User: The target is the divalent-cation tolerance protein CutA from Pseudomonadota: MRDYLLILCNCPDEATATAISTQLLQQRLVACVNRLPAVQSSYIWQGKLEQAVEIQLQLKAPKRNFTAIEQAISAIHPYAVPEIIAVEFCQLNQAYAAWINEVTCD

The starting design is an 87-residue minibinder: SNLGEEERQRRLAERLTPIARAIVERFKNSPDEDARIFAALLGSIADRLAKGRLTPEEFLKLVENIIDIVTSPELAAALREIVAAGQ

The two are predicted to dock like this:
């Protein structure tokens, strides 16, 4: 059953990561937020090589919540084009799936 | 995006940044956790505004969105001072 997402969102700093995590958990949109500190990001922006140290949020959530999650992140994320990407779980243990449903249930 | 528009945006960013930073200082040690979290976020976006990584218009939109989210009436009122200064 591919009804669950791992969602990745890179943040410029701890303040952004904390505000987003708090909003998503308080709204019961995600079951869990993992925070990976000190992610080295490199990309081309307007023809120029940019580099930054970022914080990656890993969100575990029901697939049905993606649009609401994207909207909640975009409302407060300081980037013009925030990274909000998702992959479906190919497999997960049933107890974990049940827990995700329980904590995100209306 | 001519030189006159860039100067206007620079001047507006210069006006808004200290107002935002003063609000960050007022709330960074608030007993209200919601106020502390969103004051820290305000600090992050004010720093990006000051560095030219956000336009004043993008900054003000984020402030407006934060006003709609925060539960602290005192912080919401202070954030409205920023929006007013941007008019």
């Amino acid at each position: 059953m591919r009804d669950y997402l791992l969602i990745l969102c890179n943040c410029p700093d701890e303040a952004t990561a904390t505000a987003i995590s708090t909003q998503l958990l308080q709204q019961r949109l995600v079951a869990c937020v993992n925070r990976l500190p000190a992610v080295q990001s490199s990309y081309i922006w307007q023809g120029k090589l940019e580099q930054a140290v970022e914080i990656q949020l890993q969100l575990k959530a029901p697939k049905r919540n993606f649009t609401a999650i994207e909207q909640a992140i975009s409302a407060i994320h300081p980037y013009a084009v925030p990274e909000i990407i998702a992959v479906e779980f190919c497999q997960l243990n049933q107890a974990y799936a049940a827990w995700i449903n329980e904590v995100t249930c209306d | 995006s001519n030189l006159g528009e860039e100067e206007r945006q620079r001047r507006l960013a210069e006006r808004l940044t200290p107002i935002a930073r003063a609000i960050v200082e007022r709330f960074k040690n608030s007993p209200d956790e919601d106020a502390r979290i969103f004051a820290a976020l305000l600090g992050s976006i004010a720093d990006r505004l000051a560095k030219g990584r956000l336009t004043p218009e993008e900054f003000l939109k984020l402030v407006e969105n934060i006003i709609d989210i925060v539960t602290s009436p005192e912080l919401a009122a202070a954030l409205r001072e920023i929006v007013a200064a941007g008019q």

Where do they meet?

Model: The site includes the target's helical residues A15, T16, T18, A19, T22, Q23 and S74 to I76, loop residues D13 and H77 to A80, and strand residues Y43, W45 and E50. The binder starts out presenting I37, F38, L41, S44, I45 and R48 from helix 2, and L62, N65 and I69 from helix 3. All structures and binding effects here are computed, not measured.

User: Compare each step with the incumbent, the best design so far. Is predicted binding lower or higher after the binder mutation I66→T?

Model: Higher, so this variant becomes the incumbent. Position 66 in helix 3 only grazes target I76, whether as isoleucine or as the smaller, more polar threonine. Binder I45 also loses its packing against target P78, so the contacts do not explain the gain.

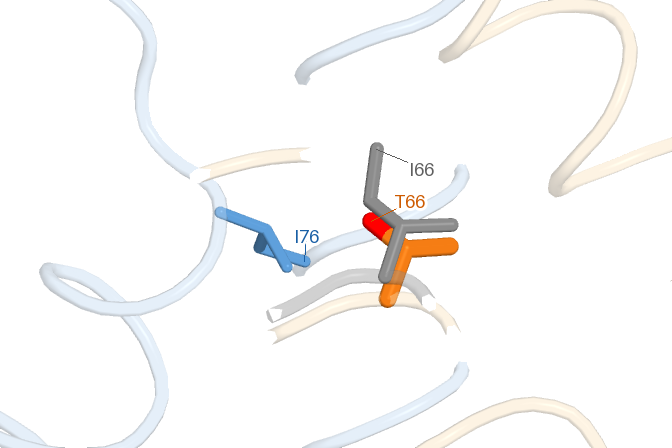
I66→T beside target I76, with the old side chain gray, the new one orange and target residues blue. Dashes in these pictures mark polar contacts in a single prediction; the description keeps to bonds found in a majority of the models.

User: Would L62→F with A85→L be expected to raise or lower binding?

Model: Lower it sharply, most likely. Binder L62 in helix 3 rests against target I76 and P78, while A85 in helix 4 has no lasting contact. The variant cannot be placed reliably on the target. An aromatic ring may crowd position 62, but the two mutations are not separated.

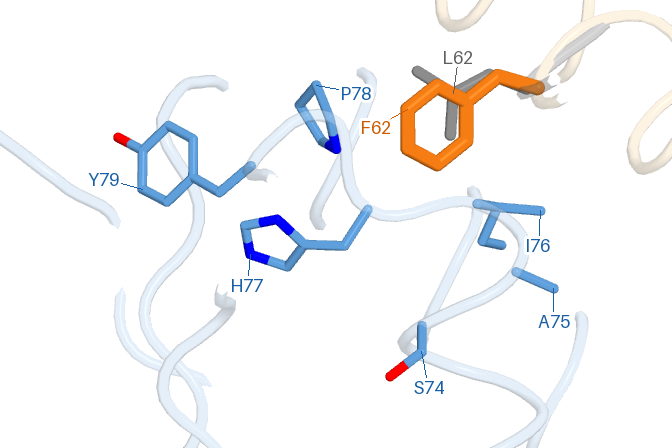
L62→F beside target residues S74 through Y79.

User: Does A40→E with R48→K make a better or a worse binder?

Model: A far worse one, by prediction. In the incumbent's helix 2, A40 skims target A15 and R48 lies against target P78 and Y79. No dependable arrangement emerges for the variant. Glutamate may be awkward beside the nonpolar A15, though lysine could also contribute.

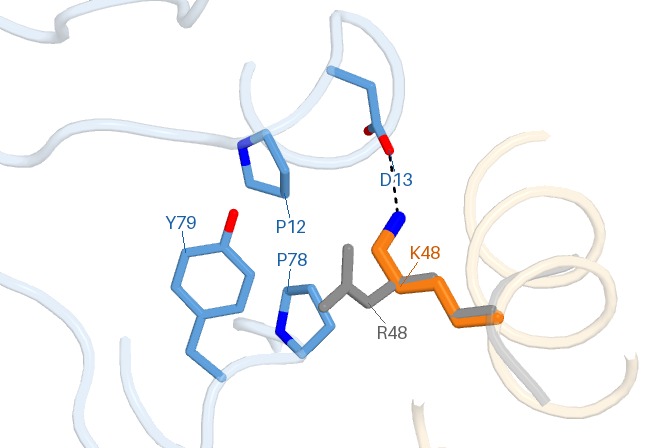
R48→K with target P12, D13, P78 and Y79.

User: Evaluate I37→S with L41→V against the incumbent.

Model: It is predicted to underperform badly. Both positions lie in helix 2, where I37 covers target T18, A19 and T22, and L41 covers target T16, A19 and I76. The variant has no trustworthy bound structure. Shrinking both side chains plausibly removes too much hydrophobic surface.

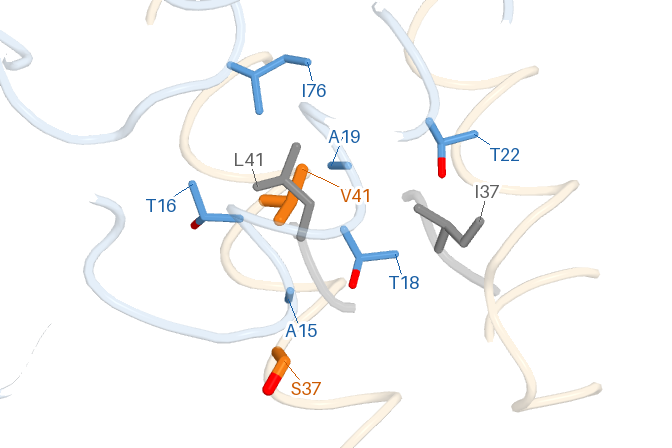
I37→S and L41→V with target T16, T18, A19, T22 and I76.

User: Would F38→D count as affinity-maturing?

Model: No, it severely erodes predicted affinity. The incumbent's F38, in helix 2, leans on target A19, and with aspartate the binder finds no convincing placement. A short, charged side chain is probably a poor substitute for a large ring against a methyl group.

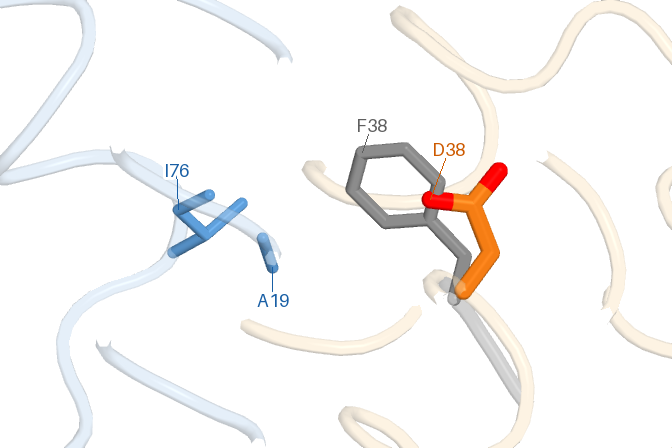
F38→D laid onto the earlier design's pose, near target A19 and I76.

User: Does the variant with L62→K and T66→M lose or gain affinity?

Model: It gains a great deal of predicted affinity and becomes the incumbent. Where L62 rests on target I76 and P78, K62 lies along target H77 and hydrogen-bonds to the backbone of S74, H77 and Y79. M66, like threonine, only brushes target I76. Elsewhere, binder L41 and I45 pick up target P78, and S44 gains a hydrogen bond to target T16.

Lysine's amino group plausibly suits the carbonyls exposed where the target helix ends, although this step does not isolate it.

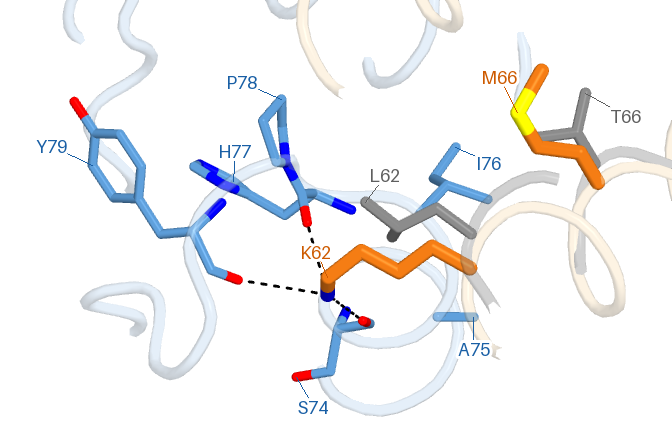
L62→K and T66→M beside target residues S74 through Y79.

User: Is binding lower or higher after L54→N?

Model: Lower, in the prediction. L54, in a binder loop, sits against target A80, whereas asparagine hydrogen-bonds to the backbone of target P78. The new bond apparently fails to repay the lost nonpolar contact and the cost of taking an amide out of water.

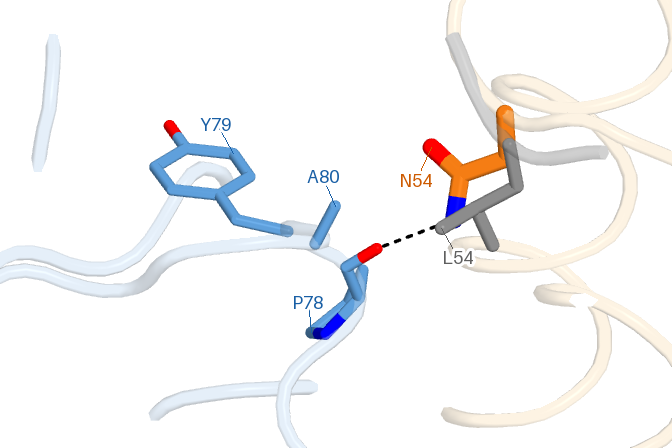
L54→N with target P78, Y79 and A80.

User: Should L41→H raise or lower binding relative to the incumbent?

Model: It is expected to lower it. Histidine keeps leucine's contacts with target T16, A19, I76 and P78 and adds a hydrogen bond to the I76 backbone, while binder M66 settles against I76 too. The likely drawback is burying a polar ring in a largely nonpolar spot.

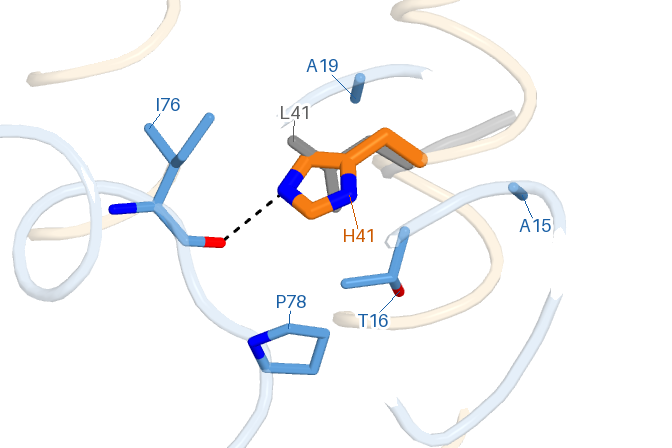
L41→H among target T16, A19, I76 and P78.

User: Is the binder better or worse with L41→P?

Model: Predicted to be much worse. Proline still reaches target A19 and I76 but gives up T16 and P78. Binder S44 and N65 lose hydrogen bonds to target T16 and A75 respectively, and K62 stops packing against target H77, though R48 gains a bond to the target's P78 backbone. Proline probably distorts helix 2, unsettling the wider interface.

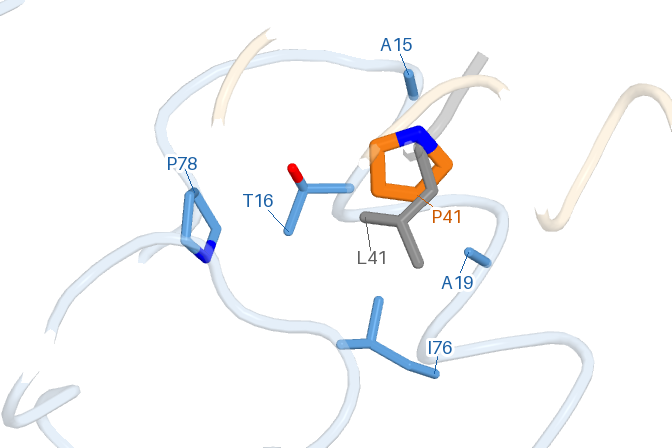
L41→P among target T16, A19, I76 and P78.

User: How does S44→D with E58→Q compare with the incumbent?

Model: It falls far short in the prediction. S44 in helix 2 hydrogen-bonds to target D13 and T16, while E58 in helix 3 hardly reaches target A80. The variant's placement is uncertain. Repulsion between the new aspartate and target D13 is a reasonable suspect, but the glutamine's share is unknown.

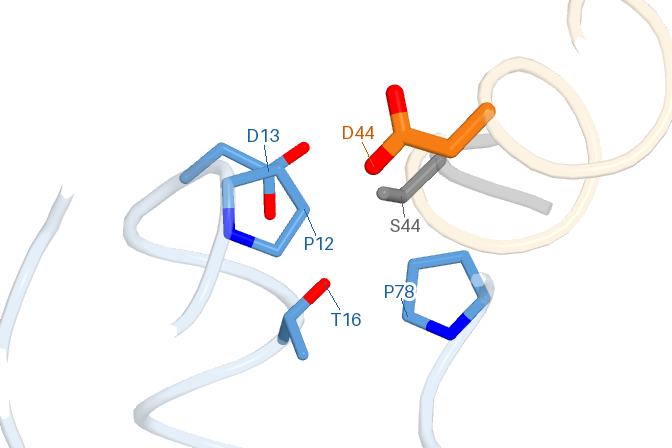
S44→D with target P12, D13, T16 and P78.

User: Does A40→V with E58→L mature affinity?

Model: No, modelled affinity drops. Both glancing contacts become firmer, V40 on target A15 and L58 on target A80. Binder I37 and L41 also reach A15, but I37 leaves target A19, and L41 leaves target I76 and P78. Added bulk may shift helix 2 away from more valuable packing.

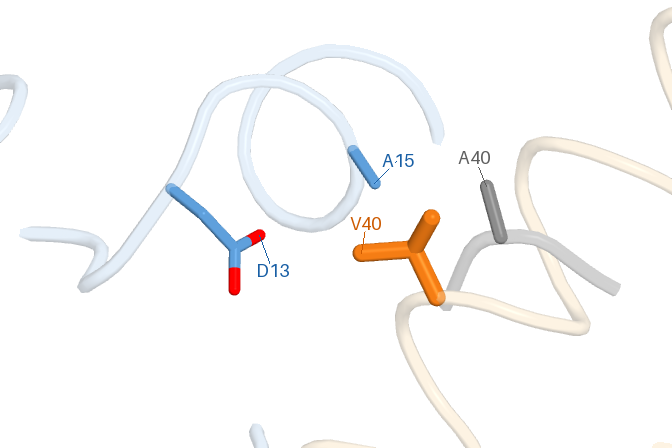
A40→V near target D13 and A15.

User: Is affinity lost or gained with A40→G and R53→K?

Model: Neither; predicted affinity is about the same, and the incumbent stays. Glycine skims target A15 as alanine does. The binder's loop residue R53 lies against target W45 and forms a salt bridge with E50, whereas lysine merely grazes target A80. Those arginine contacts seem dispensable, unless glycine offsets their loss.

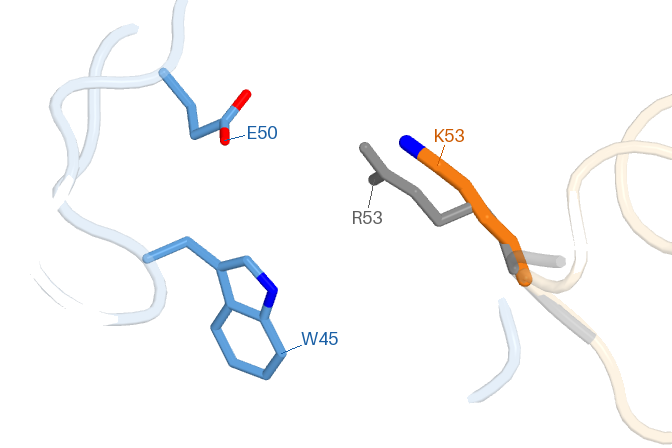
R53→K with target W45 and E50.

User: Is binding lower or higher after L41→R with L54→F?

Model: Much lower, as computed. In the incumbent, L41 nestles among target T16, A19, I76 and P78, and L54 meets target A80. The variant has no reliable position on the target. Burying a long, charged arginine would probably be costly, in keeping with the histidine result, but the larger ring at 54 may matter too.

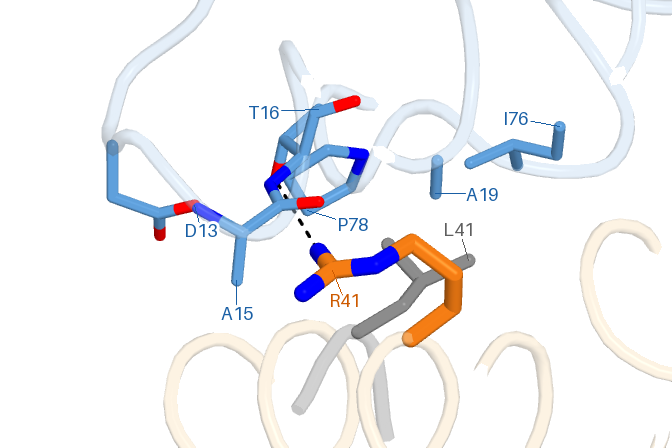
L41→R among target T16, A19, I76 and P78.

User: Would F38→V be expected to raise or lower binding?

Model: It is expected to lower it greatly. Phenylalanine reaches target A19, but valine holds no lasting contact. Binder L41 also loses A19, and S44 loses its bond to target T16. Being hydrophobic appears insufficient at position 38 without the reach of a large side chain.

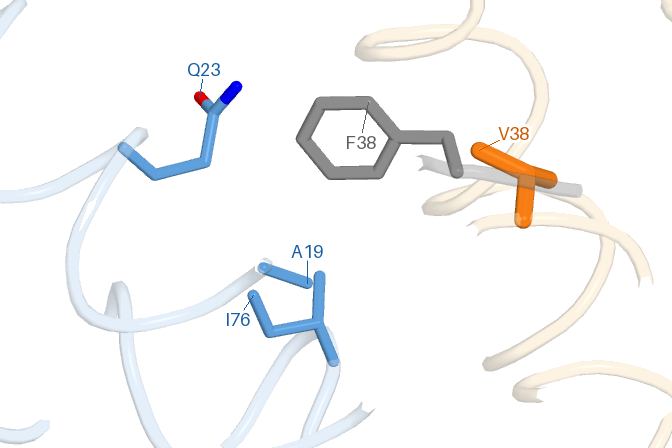
F38→V with target A19, Q23 and I76.

User: Does F38→A with S44→N give a better or a worse binder?

Model: A far worse one, the prediction says. A38 falls short of target A19. N44 keeps the hydrogen bond to target D13 and packs against P78, but lacks the bond to T16. Binder I37, L41 and K62 lose packing against target A19, P78 and H77 respectively. This fits the earlier losses on removing the ring, though asparagine may add to it.

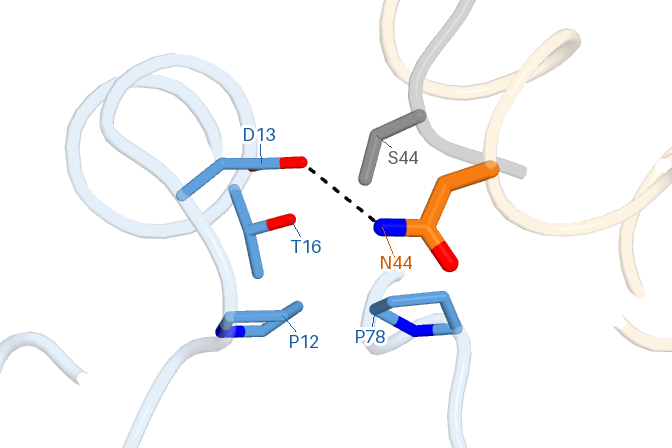
S44→N with target P12, D13, T16 and P78.

User: Evaluate I45→R against the incumbent.

Model: It is predicted to underperform by a wide margin. Like isoleucine at this helix 2 position, arginine lies against target P78, and it adds hydrogen bonds to target T16 and the I76 backbone. However, binder L41 loses target T16 and P78, and binder S44 loses its bond to T16. The longer side chain seems to make its bonds by displacing its neighbours.

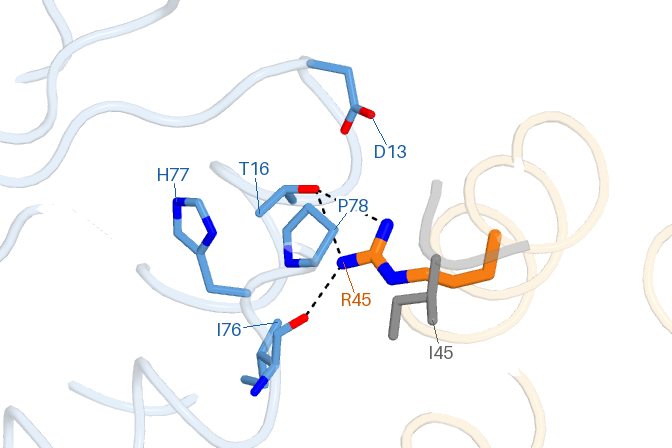
I45→R with target T16, I76 and P78.

User: Would R53→P be considered affinity-maturing?

Model: No, it erodes predicted affinity. Arginine's packing against target W45 and salt bridge with E50 disappear, and proline makes no persistent contact. The lysine variant gives up the same interactions at little apparent cost, so proline's restriction of the loop backbone may be the better explanation.

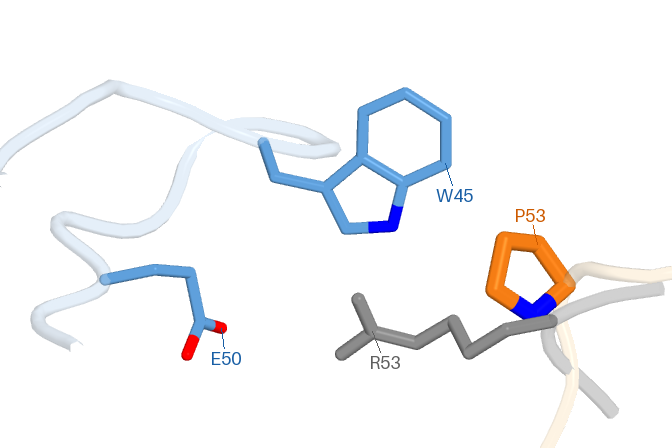
R53→P with target W45 and E50.

User: Does the variant with F38→Y and S44→E lose or gain affinity?

Model: It loses a great deal of modelled affinity. Tyrosine keeps the ring's contact with target A19. E44 trades serine's hydrogen bonds to target D13 and T16 for packing against P12 and P78, bringing its negative charge close to D13. Binder L41 also slips off target A19 and I76. Charge repulsion would fit the earlier aspartate variant, though neither acid is tested alone.

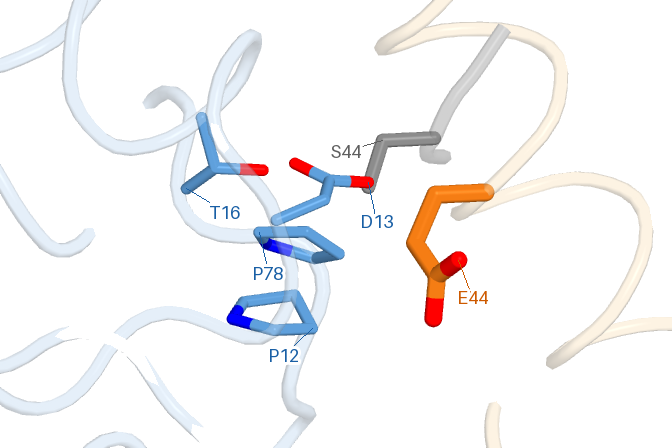
S44→E with target P12, D13, T16 and P78.

User: Is binding lower or higher after R48→E with M66→T?

Model: Higher, by prediction, and this variant becomes the incumbent. Glutamate lies against target P78 and Y79 as arginine does, and threonine brushes target I76 as methionine does. Binder S44 loses its bond to target T16. These contacts do not account for the gain, and neither mutation can be credited alone.

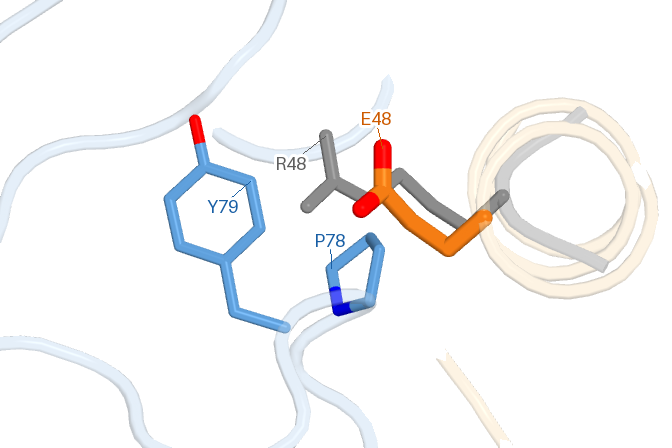
R48→E with target P78 and Y79.

User: Which design is best overall?

Model: This last incumbent, which differs from the start by R48→E, L62→K and I66→T. It is predicted to bind far better than the start, with a confidently modelled interface.

Its sequence is: SNLGEEERQRRLAERLTPIARAIVERFKNSPDEDARIFAALLGSIADELAKGRLTPEEFLKKVENTIDIVTSPELAAALREIVAAGQ

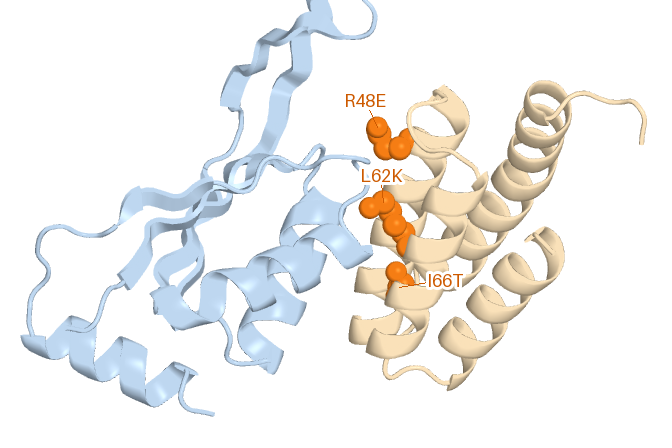
The whole final complex, with the target pale blue, the binder pale orange and the side chains that differ from the start as orange spheres.

User: What does this target want from a binder?

Model: The predictions favor a hydrophobic face on the binder's helix 2. That means leucine at 41 among target T16, A19, I76 and P78, a large ring at 38 reaching target A19, and isoleucines at 37 and 45 against target T18 and A19 and against P78 respectively. Beside them, they favor a small, neutral hydrogen-bond donor at 44, facing target D13.

On helix 3, the favored designs meet the target's backbone with polar groups, K62 bonding to target S74, H77 and Y79 and N65 to target A75, while I69 covers target Q23 and I76. The binder's loop does better with nonpolar L54 against target A80. Binder E48 and T66 are favored together, for reasons the contacts leave open.

The predictions disfavor histidine or proline at binder position 41, smaller side chains at 38, arginine at 45 and proline at 53. Acids at 44 and anything larger than alanine at 40 also look risky, though that evidence comes only from paired mutations. An extra hydrogen bond at 41, 45 or 54 does not appear to make up for replacing a well-fitted nonpolar side chain.